Researcher: The target is a DUF4176 domain-containing protein from Bacillaceae: MLPIGSIVLLHDGEQKLMITGRKPIVENIRKEEVYMDYIACTYPSGVLDEDVYFFNQEDIAEVVFTGYAAEEEAEIARFIKDWEELTPLKKGRINDELLVE

The starting design is a 93-residue minibinder: SSSRIFTPVEEALDFLLRGKSEGLQREATGINDRAAAARNLAEANYYVDRLAATLEDFYRRNPDVEEHDRLVYMYDRFIRFLRIEYRMKHAGQ

Computed backbone of the complex, before any changes:
Amino acid sequence: MLPIGSIVLLHDGEQKLMITGRKPIVENIRKEEVYMDYIACTYPSGVLDEDVYFFNQEDIAEVVFTGYAAEEEAEIARFIKDWEELTPLKKGRINDELLVE
Amino acid sequence: SSSRIFTPVEEALDFLLRGKSEGLQREATGINDRAAAARNLAEANYYVDRLAATLEDFYRRNPDVEEHDRLVYMYDRFIRFLRIEYRMKHAGQ
């Protein structure tokens, strides 16, 4: 799992994305709660209300930059891994219709 | 706009309490809210300690809950993360 601040390119994508969160939980158009691996903003523009991207590890074509990772990152990564193994939530896919803002 | 995004950390307490009991849910949620509203690290730690004790007591008394050992591991990680987060939040106090 990539740390926040990592910069990636998606398959067939030319827009660099900066990871701002991991395992976001969102509702799809069918009112089902699903999770994705990543939420990101555009690089270098940063966090804007309308520039929200959701994708999974398998959607990453290239890791341009790996973000800062110290002990606190390792702690949250372990928690998120344990959460994923226990959650009854379905994992979404990049082409799913998500209800975001 | 009705859509919202939240994280496993924000959902963790609800997940740990889901399907257990209304009494546990009300007590643990109240303690967690007080920890989040604490004015300093000492107060935050007091309520995190109370939350940890509440969860530990419940899972110790209920060894037959589904996924017991994994949920015990999960709440231990959740409590550890809260201590780190509040230490950072109250840095310089």

Where do they meet?

Modeller: Binder helix 4 lies along a target helix bearing I76, F79, W83 and L86, edged by acidic E75 and D82. Binder helix 1 shares that hydrophobic patch, and the preceding loop pairs backbones with target I25. All structures and outcomes here come from computation, not measurement.

Researcher: Would E11F+M74Y outcompete the starting design?

Modeller: No, it is predicted to lose heavily. Originally, binder E11 touches target I25, and M74 nestles against target F79, W83 and L86. The mutant has no reliable placement. Rigid rings may fit poorly here, but neither mutation can be singled out.

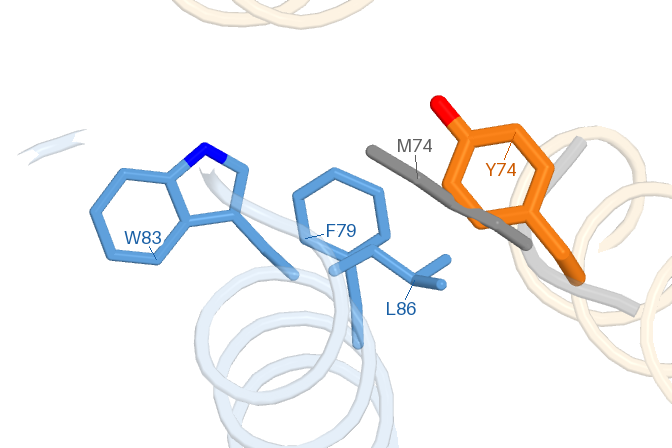
M74Y overlaid on the earlier pose by target F79, W83 and L86, with the old side chain gray, the new orange and target residues blue. Only one of the repeated predictions is pictured each time, with dashes for its possible hydrogen bonds; the text follows the consensus of the predictions, so the two can differ.

Researcher: Is V9A+I84F an improvement?

Modeller: Yes, a large predicted improvement, making it the best design so far. Where I84 touches only target E75, F84 covers target E72, E75 and I76; A9 keeps valine's contact with target F79. The broader ring plausibly helps, though the smaller alanine could too.

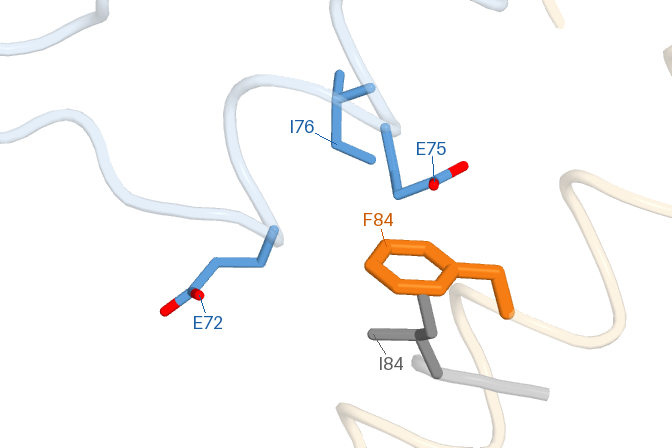
I84F beside target E72, E75 and I76.

Researcher: Does adding P8E+F15I cost any binding?

Modeller: Yes, much of the predicted binding is lost. Beforehand, binder P8 sits against target K23 and W83, and F15 against target P88. No dependable pose emerges afterwards; partly burying a charge beside the tryptophan may be costly.

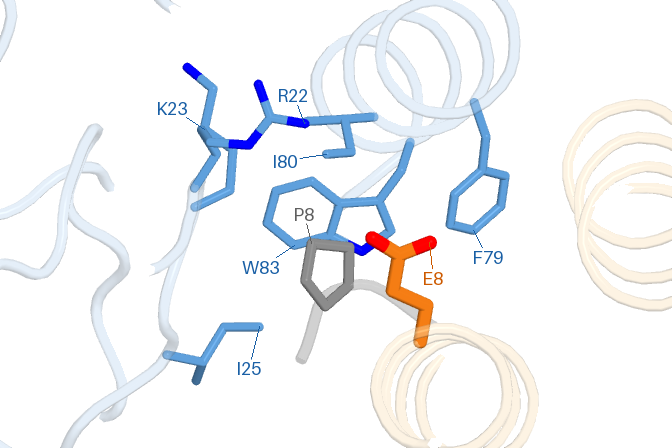
P8E overlaid on the earlier pose, near target K23, I25 and W83.

Researcher: Characterise the outcome of P8F+F15L+F81V.

Modeller: Severely impaired binding is predicted, with no trustworthy pose. The same helix 1 positions change, and binder 81 loses the ring that meets target I76 and F79. Crowding at 8 and lost packing elsewhere are both possible.

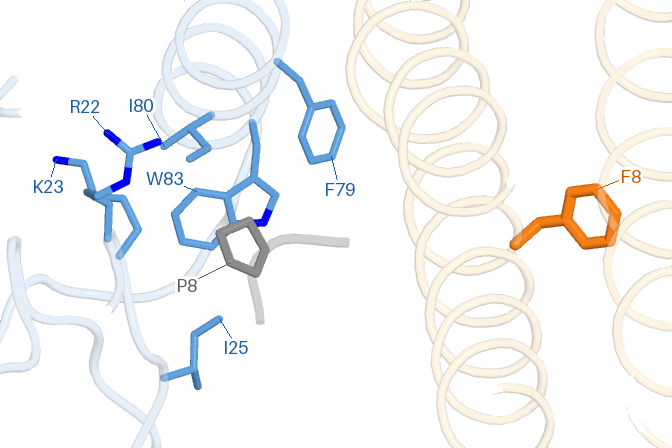
P8F overlaid on the earlier pose, near target K23, F79 and W83.

Researcher: Would S2Y+R77N+F84Y outcompete the best design so far?

Modeller: No, it is expected to lose badly, and its placement is uncertain. Binder S2 has no stable partner to lose, but asparagine cannot reproduce R77's salt bridge to target D82, and tyrosine adds a hydroxyl to the ring beside target I76. Either might hurt.

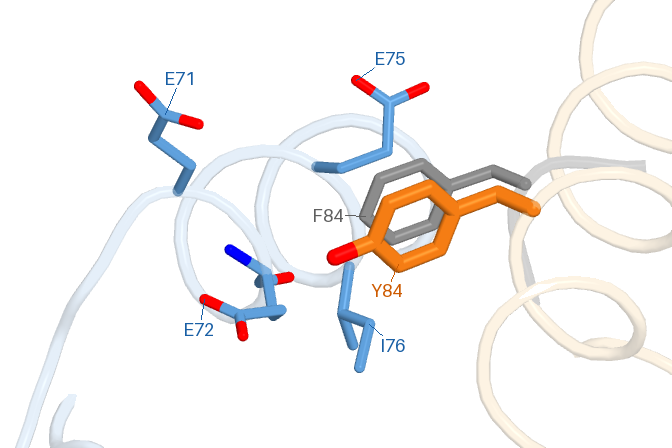
F84Y beside target E71, E72, E75 and I76.

Researcher: Is R77F+F81I an improvement?

Modeller: No, it is predicted to be on par, and is not kept. Binder 77 trades its salt bridge with target D82 for packing against target F79 and W83, while I81 still reaches target I76 and F79. New aromatic contact may offset what is surrendered.

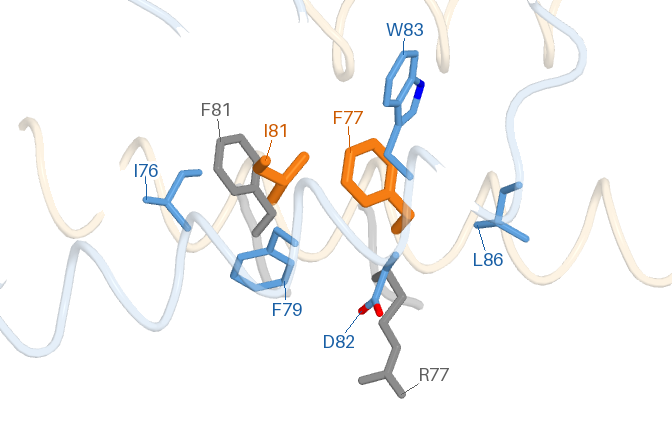
R77F+F81I with target I76, F79, D82 and W83.

Researcher: Does L13F cost us anything?

Modeller: No, it gains predicted binding and is carried forward. Neither residue steadily touches the target. Elsewhere, binder P8 picks up target I25 and R77 picks up target F79, so the effect may be indirect, perhaps through the seating of helix 1.

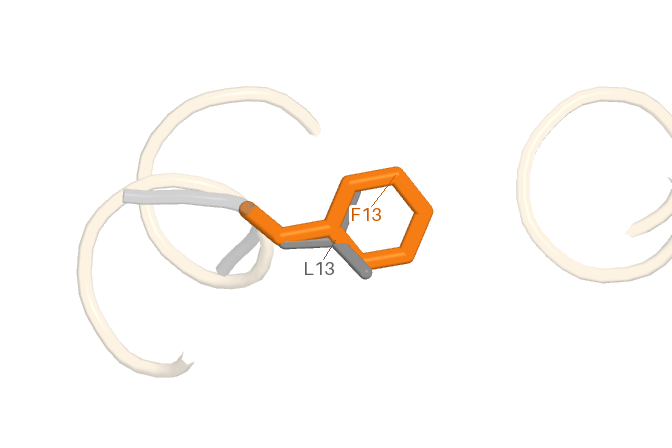
L13F, with no target residue near enough to draw.

Researcher: How would you characterise F81I alone?

Modeller: Greatly impaired binding, as modelled. Isoleucine retains target I76 and F79 and adds target E75, so those contacts hardly explain it. A flat ring may fit that surface better, and F77 may have compensated in the earlier pairing.

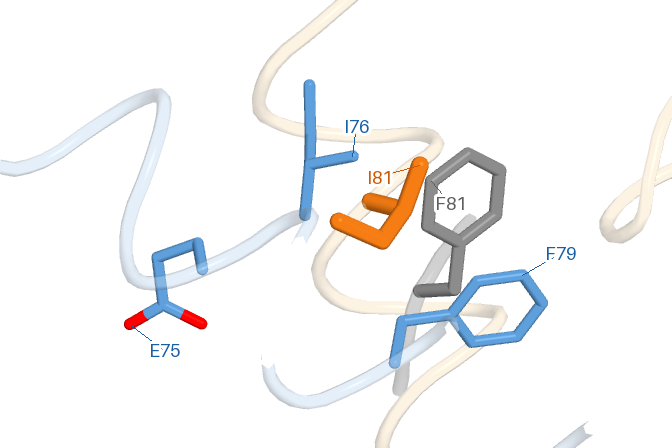
F81I beside target E75, I76 and F79.

Researcher: Would F15I+R77K beat the best design so far?

Modeller: No, it is predicted to lose. I15 still meets target P88, and K77 preserves the salt bridge to target D82. However, binder P8 leaves target I25, and R70 loses its hydrogen bond to target T87's backbone, suggesting a shifted fit.

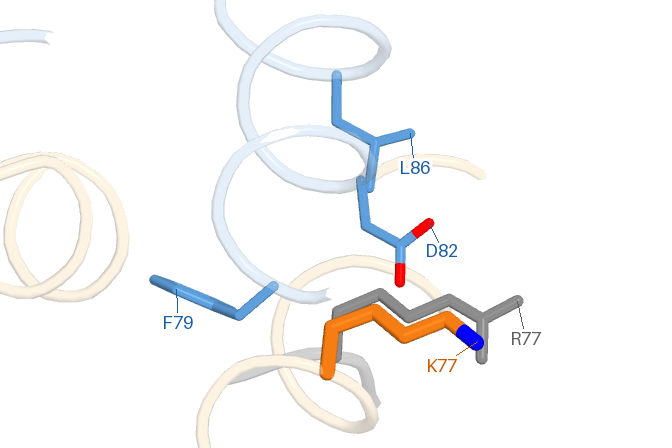
R77K beside target F79, D82 and L86.

Researcher: Does A12R improve matters?

Modeller: No, it is a big step backward in predicted binding. Binder A12 only grazes target F79 and W83. The mutant cannot be placed reliably; probably a long, charged side chain has no room beside those rings.

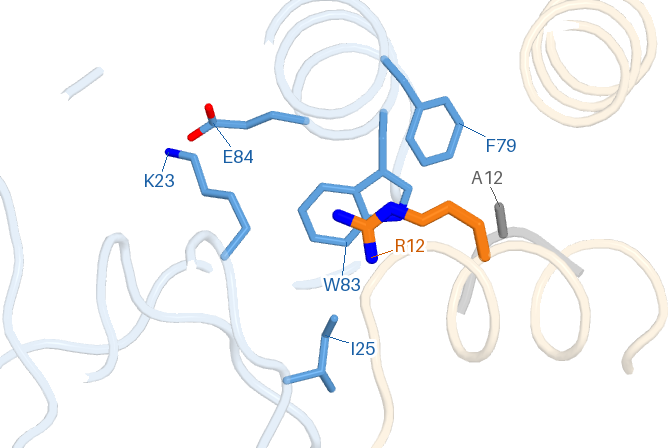
A12R overlaid on the earlier pose, near target F79 and W83.

Researcher: Is there a cost to S3W?

Modeller: Yes, predicted binding drops. Serine in the binder's loop rests against target L99 and hydrogen-bonds to its backbone. Tryptophan touches target V100 instead, while binder I5 loses target P24 and V26. The bulk seems to displace the loop.

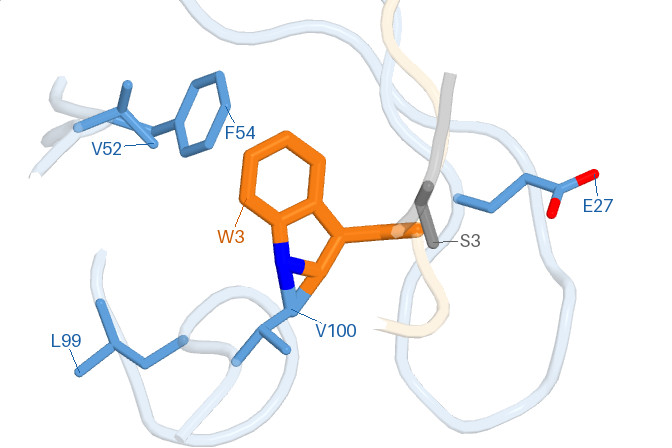
S3W near target F54, L99 and V100.

Researcher: Characterise I5Y+M74F+F78W.

Modeller: Strongly impaired binding is predicted. Binder 5 exchanges target V26 for I39, F74 retains target W83 and L86, and W78 meets target F79 more fully. Binder S3 loses contacts with target L99. The larger rings may disturb the fit, though their effects cannot be separated.

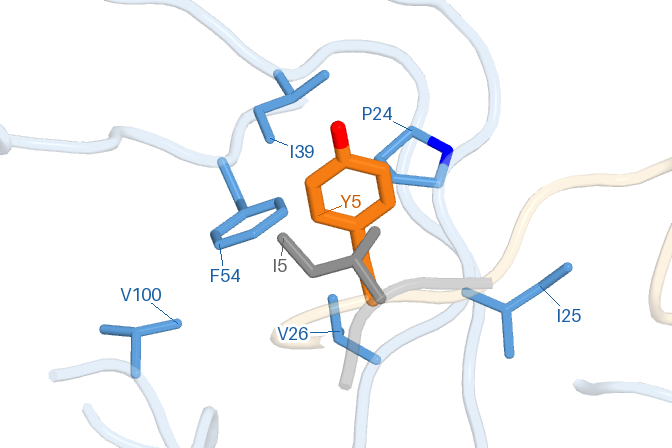
I5Y among target P24, V26, I39 and F54.

Researcher: Would P8Y+F84R outcompete the best design so far?

Modeller: No, it is expected to fall far behind, with no convincing pose. Tyrosine may be too large for proline's place among target K23, I25 and W83. Arginine, despite nearby target E72 and E75, may replace the ring's packing poorly.

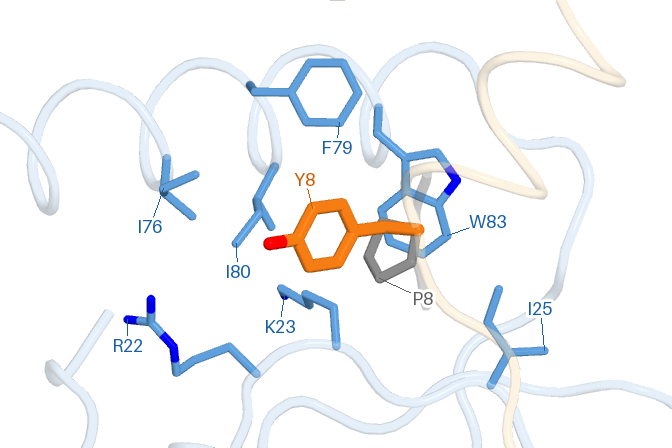
P8Y near target K23, I25, F79 and W83.

Researcher: Is F6K+Y73K+Y75K an improvement?

Modeller: Yes, a predicted improvement, and all three mutations are kept. K6 preserves the backbone pairing and packing with target I25 and adds a salt bridge to target E33. K73 still touches target L86, while binder 75 remains without a steady partner. Added positive charge plausibly suits this acidic site, though no mutation earns sole credit.

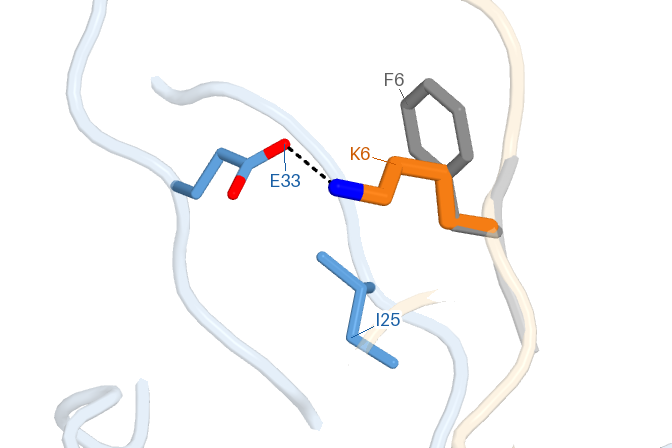
F6K beside target I25 and E33.

Researcher: Does P8I cost anything?

Modeller: No, predicted binding holds, though proline stays. Isoleucine keeps target K23, I25 and W83 and adds target F79 and I80, but loses the backbone hydrogen bond to target W83. These changes may cancel.

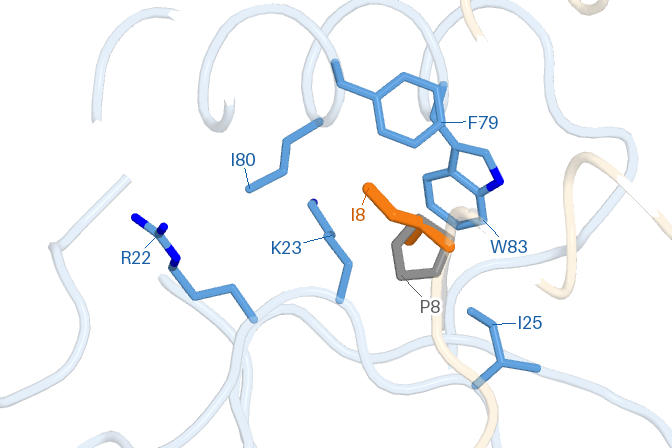
P8I among target K23, I25, F79, I80 and W83.

Researcher: What is the outcome of R4M+A9L+M74E?

Modeller: Sharply impaired binding, by prediction. Binder 4 remains peripheral, and L9 still meets target F79. Whereas M74 contacts target W83, L86 and T87, glutamate retains only the leucine. A charge in this hydrophobic patch is a likely contributor.

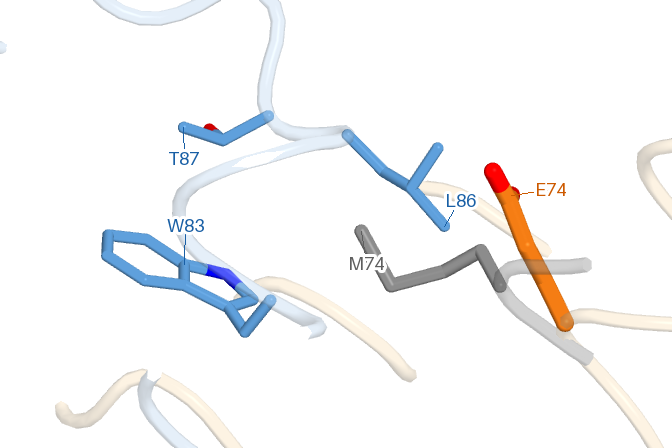
M74E beside target W83, L86 and T87.

Researcher: Would R70K outcompete the best design so far?

Modeller: Plausibly not; they are modelled as evenly matched, so arginine stays. Lysine still lies against target L86 but drops the hydrogen bonds to the backbone of target L86 and T87, suggesting those bonds add little here.

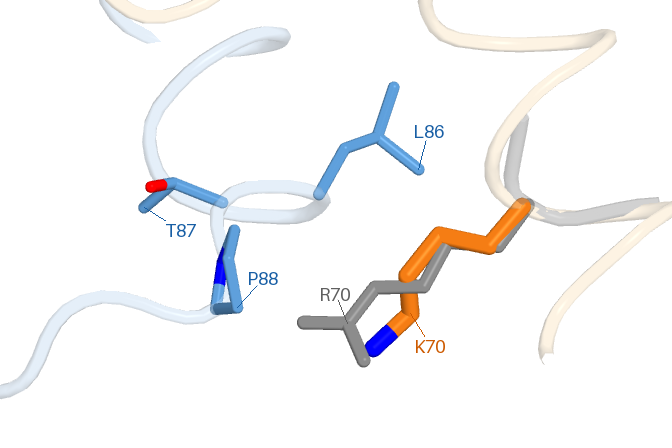
R70K beside target L86, T87 and P88.

Researcher: Is S3E+P8L an improvement?

Modeller: No, a predicted step backward. Binder 3 leaves target L99 and merely brushes target E101, a like charge. L8 gains target F79 and I80 but loses target I25 and the hydrogen bond to target W83. Either mutation could be responsible.

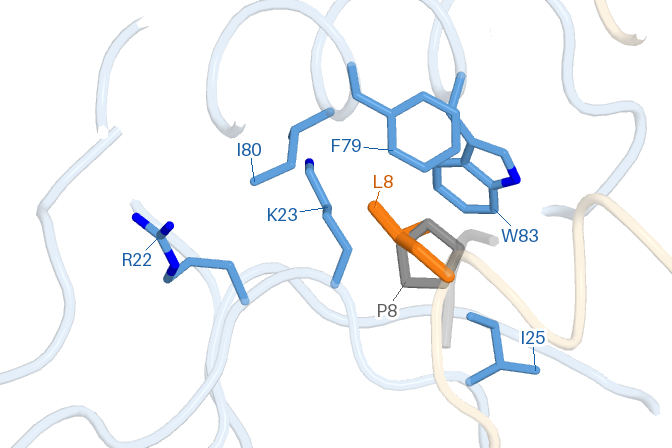
P8L among target K23, I25, F79, I80 and W83.

Researcher: Which design ranks highest overall?

Modeller: F6K+A12's neighbours aside, the mutations carried forward are F6K+V9A+L13F+Y73K+Y75K+I84F, together predicted to bind far better than the start: SSSRIKTPAEEAFDFLLRGKSEGLQREATGINDRAAAARNLAEANYYVDRLAATLEDFYRRNPDVEEHDRLVKMKDRFIRFLRFEYRMKHAGQ

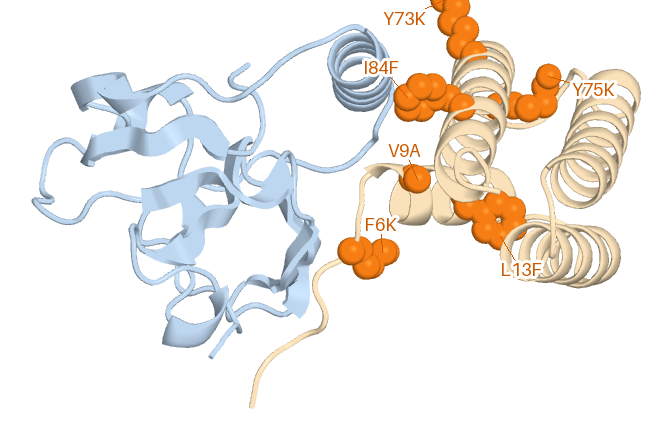
The final complex, target pale blue and binder pale orange, with side chains that differ from the start as orange spheres.

Researcher: What does this target want from a binder?

Modeller: The predictions favor hydrophobic cover for the target helix: phenylalanines at binder 81 and 84, methionine at 74, alanines at 9 and 12, and proline or isoleucine at 8. Binder F13 appears to help indirectly. In the binder's loop, they favor S3, I5 and backbone pairing between position 6 and target I25.

Around that core, they favor positive side chains, with binder K6, R77 and R80 facing target E33, D82 and E75 respectively. Binder 70 accepts arginine or lysine. Avoid arginine at binder 12, tryptophan at 3 and F81I on its own. Acidic or aromatic residues at binder 8 and 74 also look unfavorable, although that evidence comes only from combined mutations.